# Nanobody Substitutions Against the Response Regulator DivK

Target, polar-differentiation response regulator DivK from Sphingobacterium: MNKKIFICEDNIHVLNAIMDVLSVTGAELIAELDSTRALERMLTIRPDVLICDIEMPIVSGSELIRLIRKSEILNNVFVLGISASHNGKEASMLAGANAFIEKPFDICDFMAALPF
Starting nanobody, numbered sequentially along the chain: QVQLVESGGGSVQAGGSLRLSCAASGNTSSLVQVGWFRQGPGKEREGVASIILKDGTTYYTDSVKGRFTISQDNAKNTIYLQMNSLKPEDTAMYFCAGLRYITSNFDHEELYQYWGRGTQVTVSS

Folding the sequences together gives this model.
């Protein structure tokens, strides 16, 4: 079964690193650099997994997570939070993330955090 | 590895038309979105158009909307850029580029993994 993974990350280098890790999964990968557009896109795409950087301008990752948890359509999406800080971990988990990874990440830890 | 080869460039008078082709070969199953970029004399490379291969969704930069059309021929693994109503400002080296993931950020060249060598388009007044 092919999963849809939506990645919201404003740093292109981090995004490409995530995509390298995910390339072996066979999942359909969708990228969004701009957190202000993420919710609208997810309502159309209906991904199985959101991978979300917490430290993003304008709409933080924790705010995005809260928004999707309030959504009737998206409230069950599996959310993996990513952050460079332990403050980001607390914020993402309180907002409703299912799992968290600290940057920089180990490939094995990243794959273990995914729901498949 | 994916190889992209552009063709169809050339010289044309203002108001004319050209059709560029981008032939994809190699591990084309990893190719999910294709875009065109261009670089004019003394300018930075800029995004022009992009197409998501699975569903045909297209993106265009404002300066080419209504004049350029991106399309695909799945049977030939070929992507086309139909350029109508050409202007001297469209003079550039045109590059085909490929993505292994879907994005609406079609004009961010850093996201693209595969690149052709380019084909020259010259529009004379």
């Amino acid at each position: 079964m092919n999963k849809k993974i939506f990645i919201c990350e404003d740093n292109i280098h981090v995004l490409n690193a995530i995509m390298d890790v995910l390339s072996v999964t066979g999942a359909e990968l969708i990228a969004e650099l701009d957190s202000t557009r993420a919710l609208e896109r997810m309502l159309t795409i209906r991904p199985d997994v959101l991978i979300c950087d917490i430290e993003m301008p304008i709409v933080s990752g924790s705010e995005l997570i809260r928004l999707i948890r309030k959504s009737e359509i998206l409230n069950n999406v599996f959310v993996l939070g990513i952050s460079a800080s332990h403050n980001g971990k607390e914020a993402s988990m309180l907002a409703g993330a299912n799992a968290f990874i600290e940057k920089p990440f180990d490939i094995c830890d990243f794959m273990a955090a995914l729901p498949f | 590895q994916v190889q992209l080869v552009e063709s169809g460039g050339g010289s044309v008078q203002a108001g004319g038309s050209l059709r560029l082709s981008c032939a994809a070969s190699g591990n084309t199953s990893s190719l999910v979105q294709v875009g065109w970029f261009r670089q004019g004399p003394g300018k930075e490379r800029e995004g022009v158009a992009s197409i998501i291969l699975k569903d045909g969704t297209t993106y265009y930069t404002d300066s080419v909307k209504g004049r350029f059309t991106i399309s695909q021929d799945n049977a030939k693994n070929t992507i086309y850029l139909q350029m109508n109503s050409l202007k001297p400002e469209d003079t550039a080296m045109y590059f085909c580029a490929g993505l292994r993931y879907i994005t609406s950020n079609f004009d961010h060249e850093e996201l693209y993994q595969y690149w052709g060598r380019g084909t020259q388009v010259t529009v004379s007044s």

Every structure and every binding effect described here, however plausible, was computed and not measured.

## 1. Arg100→Leu and Glu110→Asp

Applied to the parent, here the starting nanobody, Arg100→Leu with Glu110→Asp was predicted to disfavor binding strongly. Both residues sit in CDR3. In the parent, Arg100 formed a salt bridge with the target's Asp20, and Glu110 packed against the target's Ile12. The variant had no reliable modelled pose, so its new contacts are unknown. Leucine cannot pair with an acid, which probably hurt, but the shortened acid at 110 may share the blame. The parent was kept.

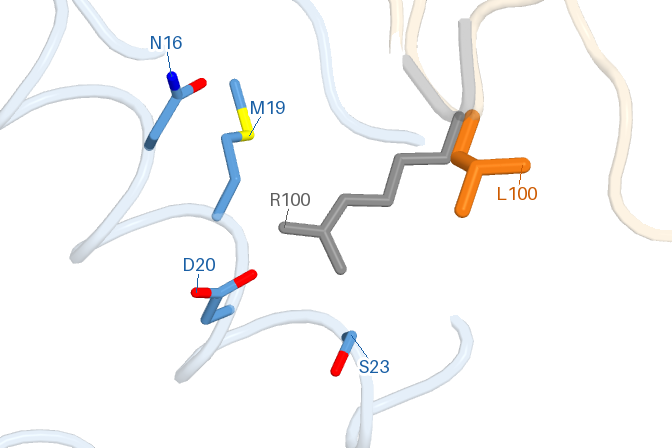
Close-up of Arg100→Leu, with the old side chain in gray, the new one in orange and the target's Asn16, Met19, Asp20 and Ser23 in blue. In every panel, a dashed line is a polar contact in that particular model; the description keeps to bonds found in a majority of the models.

## 2. Lys54→Met and Ser104→Thr

The interaction between the target and the Lys54→Met, Ser104→Thr variant was predicted to suffer badly. Lys54, in CDR2, had formed a salt bridge with the target's Glu28; Ser104, in CDR3, had hydrogen-bonded to the target's Arg37. Again the model could not place the variant with confidence. Methionine is about as long as lysine but carries no charge, so losing the pairing with Glu28 is a likely cost. Threonine keeps the hydroxyl, and its part in the result is unclear. The parent stayed unchanged.

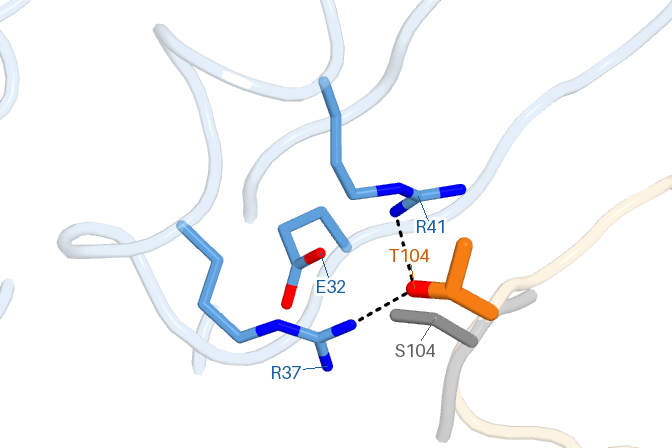
Close-up of Ser104→Thr, with the target's Glu32, Arg37 and Arg41.

## 3. Lys54→Leu and Arg100→Gly

Consider Lys54→Leu together with Arg100→Gly, which was predicted to worsen binding greatly. This step removed two positive charges at once, one facing the target's Glu28 and the other its Asp20. No dependable pose came out for the variant. Leucine has no charge to offer Glu28, and glycine has no side chain at all, so the loss of both salt bridges is a reasonable inference. How the damage divides between them cannot be told. The starting nanobody remained the parent.

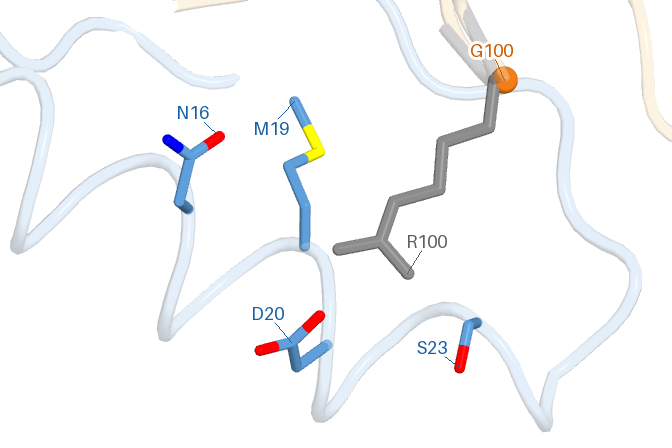
Close-up of Arg100→Gly, the variant laid onto the earlier design's pose, with the target's Asn16, Met19, Asp20 and Ser23.

## 4. Tyr101→Arg and Asn105→Asp

Applied to the parent, Tyr101→Arg with Asn105→Asp was predicted to disfavor binding strongly. Tyr101 had hydrogen-bonded to the target's Asn16 while its ring lay against Met19, Leu29 and Ala31. Asn105 had packed on the target's Leu33, and its side chain had hydrogen-bonded to that residue's backbone. The variant's pose was too uncertain to read. A charged arginine is poorly suited to the largely apolar surroundings of Tyr101, which may explain much of the loss, though this step alone cannot clear the aspartate. Neither substitution was carried forward.

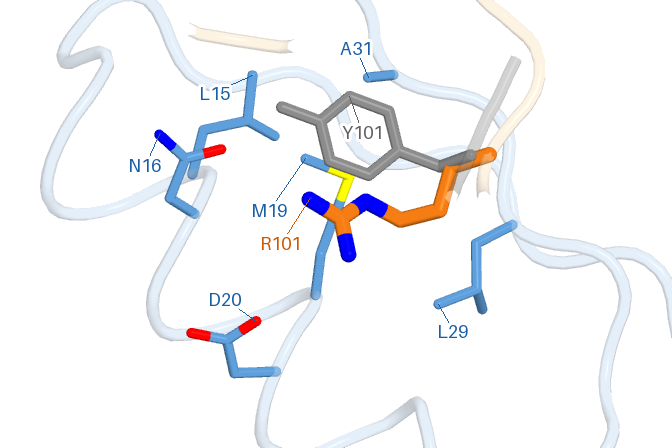
Close-up of Tyr101→Arg, with the target's Leu15, Asn16, Met19, Asp20, Leu29 and Ala31.

## 5. Arg100→Gln and Ser104→Arg

The interaction between the target and the Arg100→Gln, Ser104→Arg variant was predicted to suffer, though less severely than in the steps before. Glutamine is polar but uncharged, so it could not replace the salt bridge with the target's Asp20. At 104, the small serine that had hydrogen-bonded to Arg37 gave way to a positive side chain in a region holding the target's Arg37 and Arg41. Repulsion between like charges is a plausible contributor, but no settled pose was available to confirm it. The parent held.

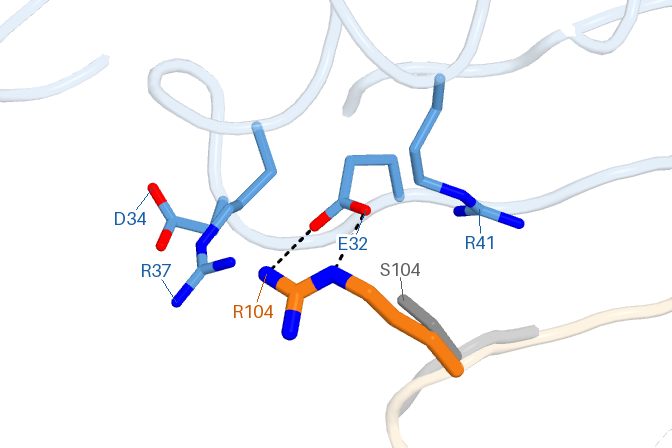
Close-up of Ser104→Arg, with the target's Glu32, Asp34, Arg37 and Arg41.

## 6. Asn105→Asp and Gln113→Thr

Consider Asn105→Asp with Gln113→Thr, which was predicted to improve binding. In the model, Asp105 kept its packing on the target's Leu33, gave up asparagine's hydrogen bond to the Leu33 backbone, and gained a salt bridge with Arg37. It also lay near the target's Glu32, an unfavorable pairing of like charges. The gain with Arg37 probably outweighed that cost. Gln113, at the end of CDR3, had made only slight contact with the target's Asn16, and Thr113 made no lasting one, so its share is probably small but is not isolated. Both substitutions entered the new parent.

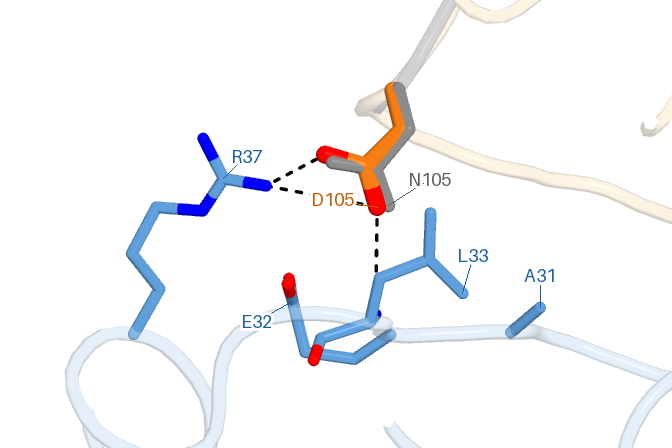
Close-up of Asn105→Asp, with the target's Ala31, Glu32, Leu33 and Arg37.

## 7. Ser104→Asp and Leu111→Val

Applied to the new parent, Ser104→Asp with Leu111→Val was predicted to disfavor binding. Ser104 now made only light contact with the target's Glu32, Arg37 and Arg41. Asp104 gained salt bridges with both arginines, yet it also sat close to the acidic Glu32. Meanwhile Leu111's packing on the target's Ile12 shrank to a light touch with the smaller valine. Elsewhere, Tyr101 lost its hydrogen bond to Asn16 while gaining contact with Leu15, and His108 lost its packing on Leu33. New salt bridges evidently did not make up for these changes in the prediction. The parent was unchanged.

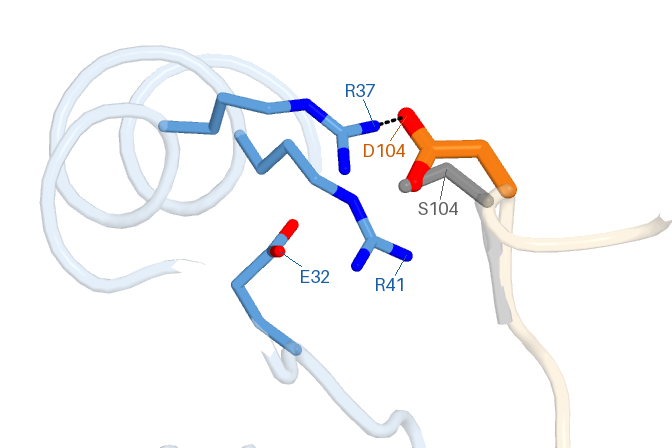
Close-up of Ser104→Asp, with the target's Glu32, Arg37 and Arg41.

## 8. Arg100→His and Tyr101→Phe

The interaction between the target and the Arg100→His, Tyr101→Phe variant was predicted to benefit. The contacts do not make this obvious: the salt bridge with the target's Asp20 and the hydrogen bond to Asn16 both disappeared. In their place, His100 packed on Met19, while Phe101 kept the tyrosine's packing on Met19, Leu29 and Ala31. A plausible reason is that an aromatic ring without a hydroxyl suits this apolar patch. The result also shows that the Arg100 salt bridge was not indispensable. Both substitutions were carried forward.

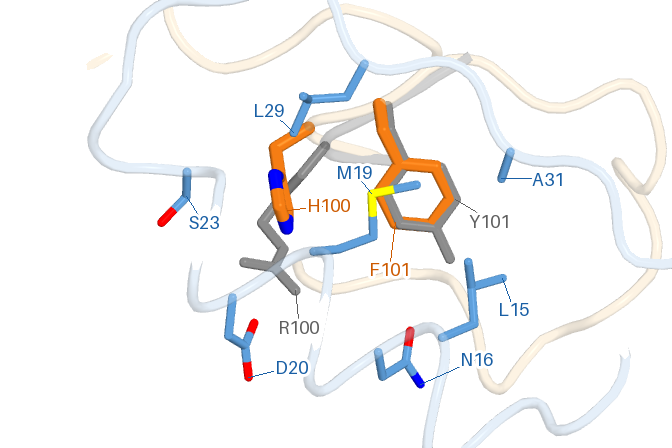
Close-up of Tyr101→Phe and Arg100→His, with the target's Leu15, Asn16, Met19, Asp20, Ser23, Leu29 and Ala31.

## 9. Ser104→Phe and His108→Tyr

Consider Ser104→Phe with His108→Tyr, which was predicted to improve binding. Where Ser104 had made only passing contact, Phe104 packed on the target's Ile30, Arg41 and Ile45. At 108, tyrosine kept histidine's packing on Leu33. The large apolar ring at 104 probably covered surface that serine was too small to reach, although the two substitutions were not tested separately. Both joined the parent.

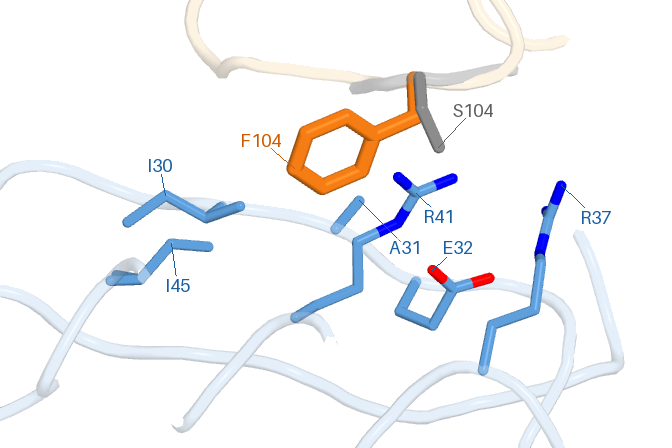
Close-up of Ser104→Phe, with the target's Ile30, Ala31, Glu32, Arg37, Arg41 and Ile45.

## 10. Phe101→Trp and Glu110→Asn

Applied to the parent, Phe101→Trp with Glu110→Asn was predicted to disfavor binding strongly. Phe101 had rested on the target's Met19, Leu29 and Ala31. Glu110 had packed on Ile12, and its backbone had hydrogen-bonded to Asn16. The variant's placement was not trustworthy. Tryptophan is aromatic too, but bulkier, so a lack of room is one possible cause. Asparagine's shorter, uncharged side chain is another suspect. The parent stood.

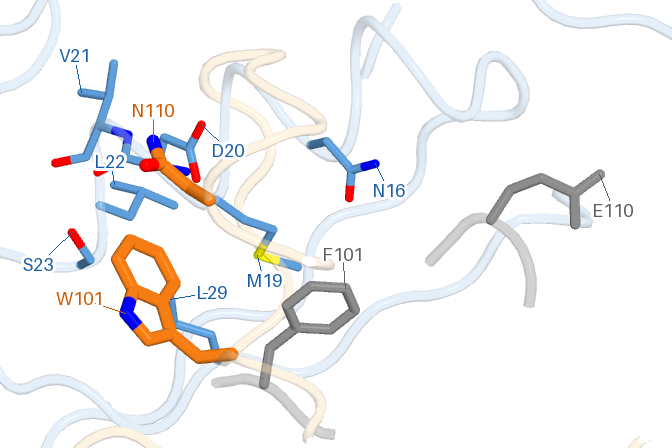
Close-up of Phe101→Trp and Glu110→Asn, the variant laid onto the earlier design's pose, with the target's Asn16, Met19, Asp20, Val21, Leu22, Ser23 and Leu29.

## 11. Asp105→Met and Glu110→Phe

The interaction between the target and the Asp105→Met, Glu110→Phe variant was predicted to suffer badly. Methionine has no charge, so it could not keep Asp105's salt bridge with the target's Arg37, a probable part of the loss. Phenylalanine replaced the glutamate that had packed on Ile12, and its effect cannot be separated. No firm pose showed what either new side chain touched. Neither was retained.

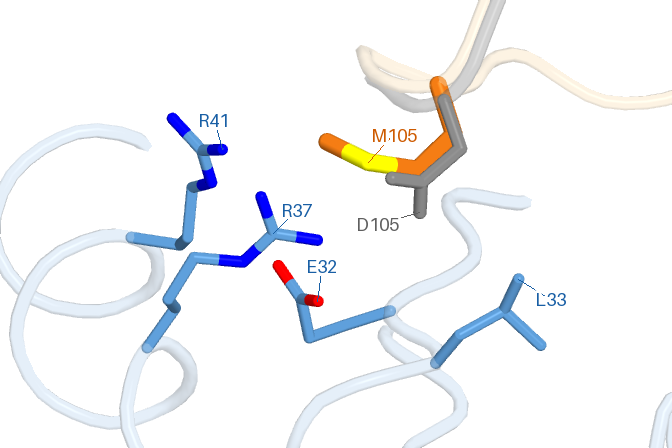
Close-up of Asp105→Met, the variant laid onto the earlier design's pose, with the target's Glu32, Leu33, Arg37 and Arg41.

## 12. Ile102→Phe and Glu110→Tyr

Consider Ile102→Phe with Glu110→Tyr, which was predicted to worsen binding greatly. Phe102 kept the backbone hydrogen bonds with the target's Leu29 and Ala31 and the packing on Ile30, but lost contact with Glu28. Tyr110 lost both the packing on Ile12 and the backbone hydrogen bond to Asn16. Nearby, Phe104 came away from Ile30 and Asp105 from Leu33. The larger side chains may have disturbed the fit of the loop as a whole. The parent did not change.

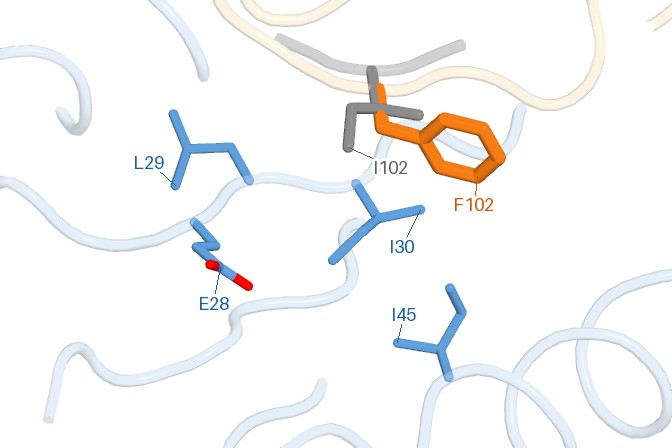
Close-up of Ile102→Phe, with the target's Glu28, Leu29, Ile30 and Ile45.

## 13. Phe101→Trp and Ile102→Phe

Applied to the parent, Phe101→Trp with Ile102→Phe was predicted to disfavor binding strongly. These neighbors had covered the target's Met19, Leu29 and Ala31 on one side, and Glu28 and Ile30 on the other. Both replacements are apolar but larger, so crowding is a fair inference. With no clear pose, it remains unproven. The parent was kept.

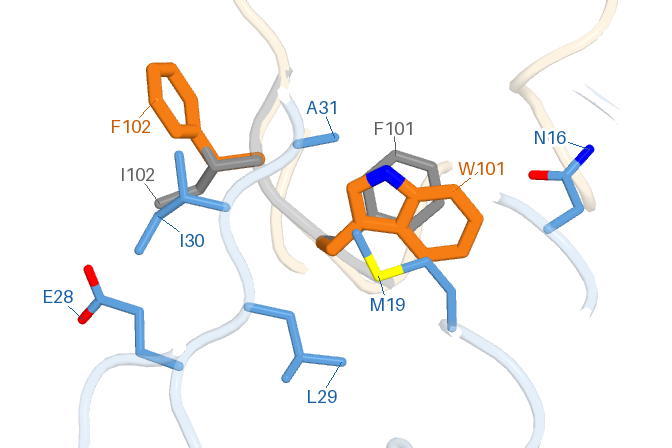
Close-up of Ile102→Phe and Phe101→Trp, the variant laid onto the earlier design's pose, with the target's Asn16, Met19, Glu28, Leu29, Ile30 and Ala31.

## 14. Phe101→Leu and Leu111→Ala

The interaction between the target and the Phe101→Leu, Leu111→Ala variant was predicted to suffer badly. Leucine is apolar but lacks the ring that had covered Met19, Leu29 and Ala31. Alanine is much smaller than the leucine that had packed on the target's Ile12. Lost apolar contact at either position, or both, could account for the result, but the pose was too unsure to say. Neither substitution was adopted.

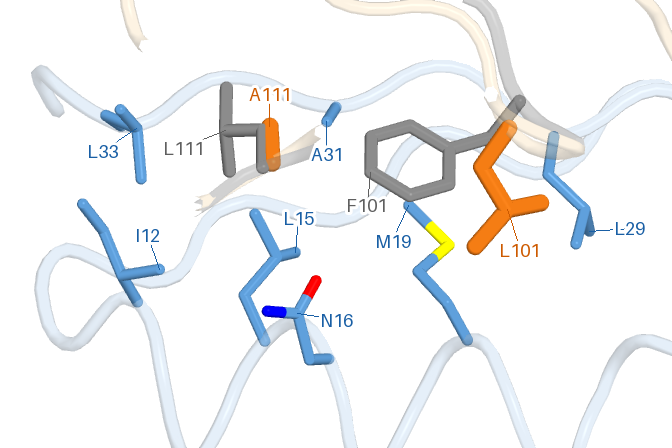
Close-up of Phe101→Leu and Leu111→Ala, the variant laid onto the earlier design's pose, with the target's Ile12, Leu15, Asn16, Met19, Leu29, Ala31 and Leu33.

## 15. Phe104→Leu and Leu111→Ile

Consider Phe104→Leu with Leu111→Ile, which was predicted to worsen binding greatly. Leu104 packed on the target's Arg37 and Arg41 but no longer on Ile30 or Ile45. Ile111 still packed on Ile12 and added Leu15, while Glu110 lost its own contact with Ile12. The smaller, non-aromatic side chain at 104 probably cost apolar coverage, though the change at 111 may also have mattered. The parent from step 9 was retained.

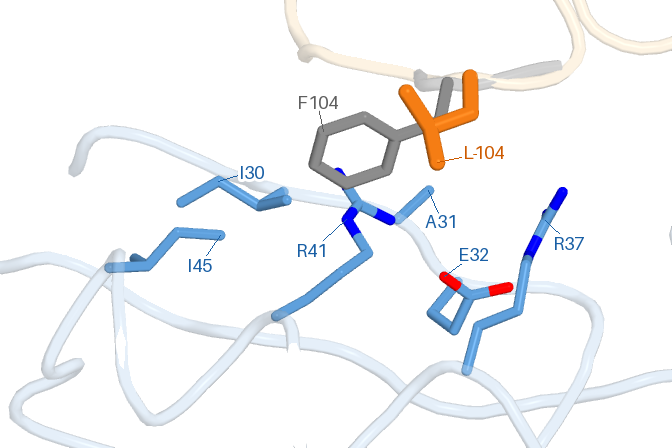
Close-up of Phe104→Leu, with the target's Ile30, Ala31, Glu32, Arg37, Arg41 and Ile45.

The overall best was therefore the parent formed at step 9, predicted to bind far better than the starting nanobody: QVQLVESGGGSVQAGGSLRLSCAASGNTSSLVQVGWFRQGPGKEREGVASIILKDGTTYYTDSVKGRFTISQDNAKNTIYLQMNSLKPEDTAMYFCAGLHFITFDFDYEELYTYWGRGTQVTVSS

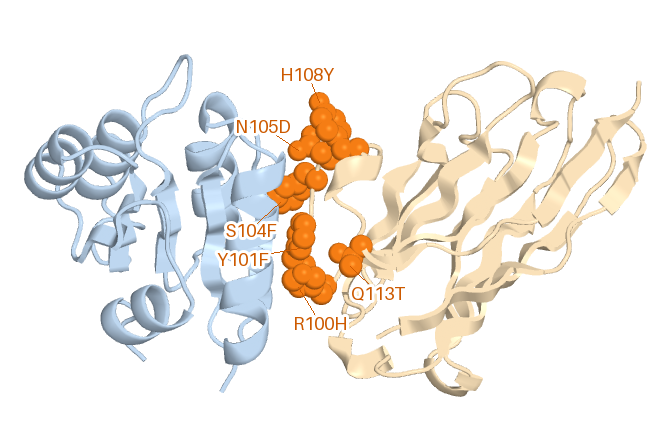
The whole final complex, with the target in pale blue, the binder in pale orange and the side chains that differ from the start as orange spheres.

## What this target wants from a binder

The predictions favor a CDR3 that lays apolar side chains along the target's exposed strand and neighboring helices, with a few well-placed charges around them. Position 101 is best served by phenylalanine, over Met19, Leu29 and Ala31; arginine, tryptophan and leucine there all came in losing pairs. Position 104 favors phenylalanine, which reaches Ile30, Arg41 and Ile45, over the smaller or charged side chains tried. Isoleucine at 102 and leucine at 111 are worth keeping, since every pair that replaced either one lost.

Among the charges, aspartate at 105 can pair with Arg37, and lysine at 54 with Glu28. Both are better kept than exchanged for an apolar side chain. Glutamate at 110 also survived every challenge, always in company with another change. Position 100 is subtler: histidine was accepted without the salt bridge to Asp20, whereas leucine, glycine and glutamine appeared only in losing pairs. Tyrosine at 108 suits Leu33, but its own benefit was never isolated.

What to avoid is a positive charge near Arg37 and Arg41, extra bulk at 101 or 102, and the assumption that a new salt bridge must help. Because substitutions came in pairs, these remain predicted preferences, best tested one at a time.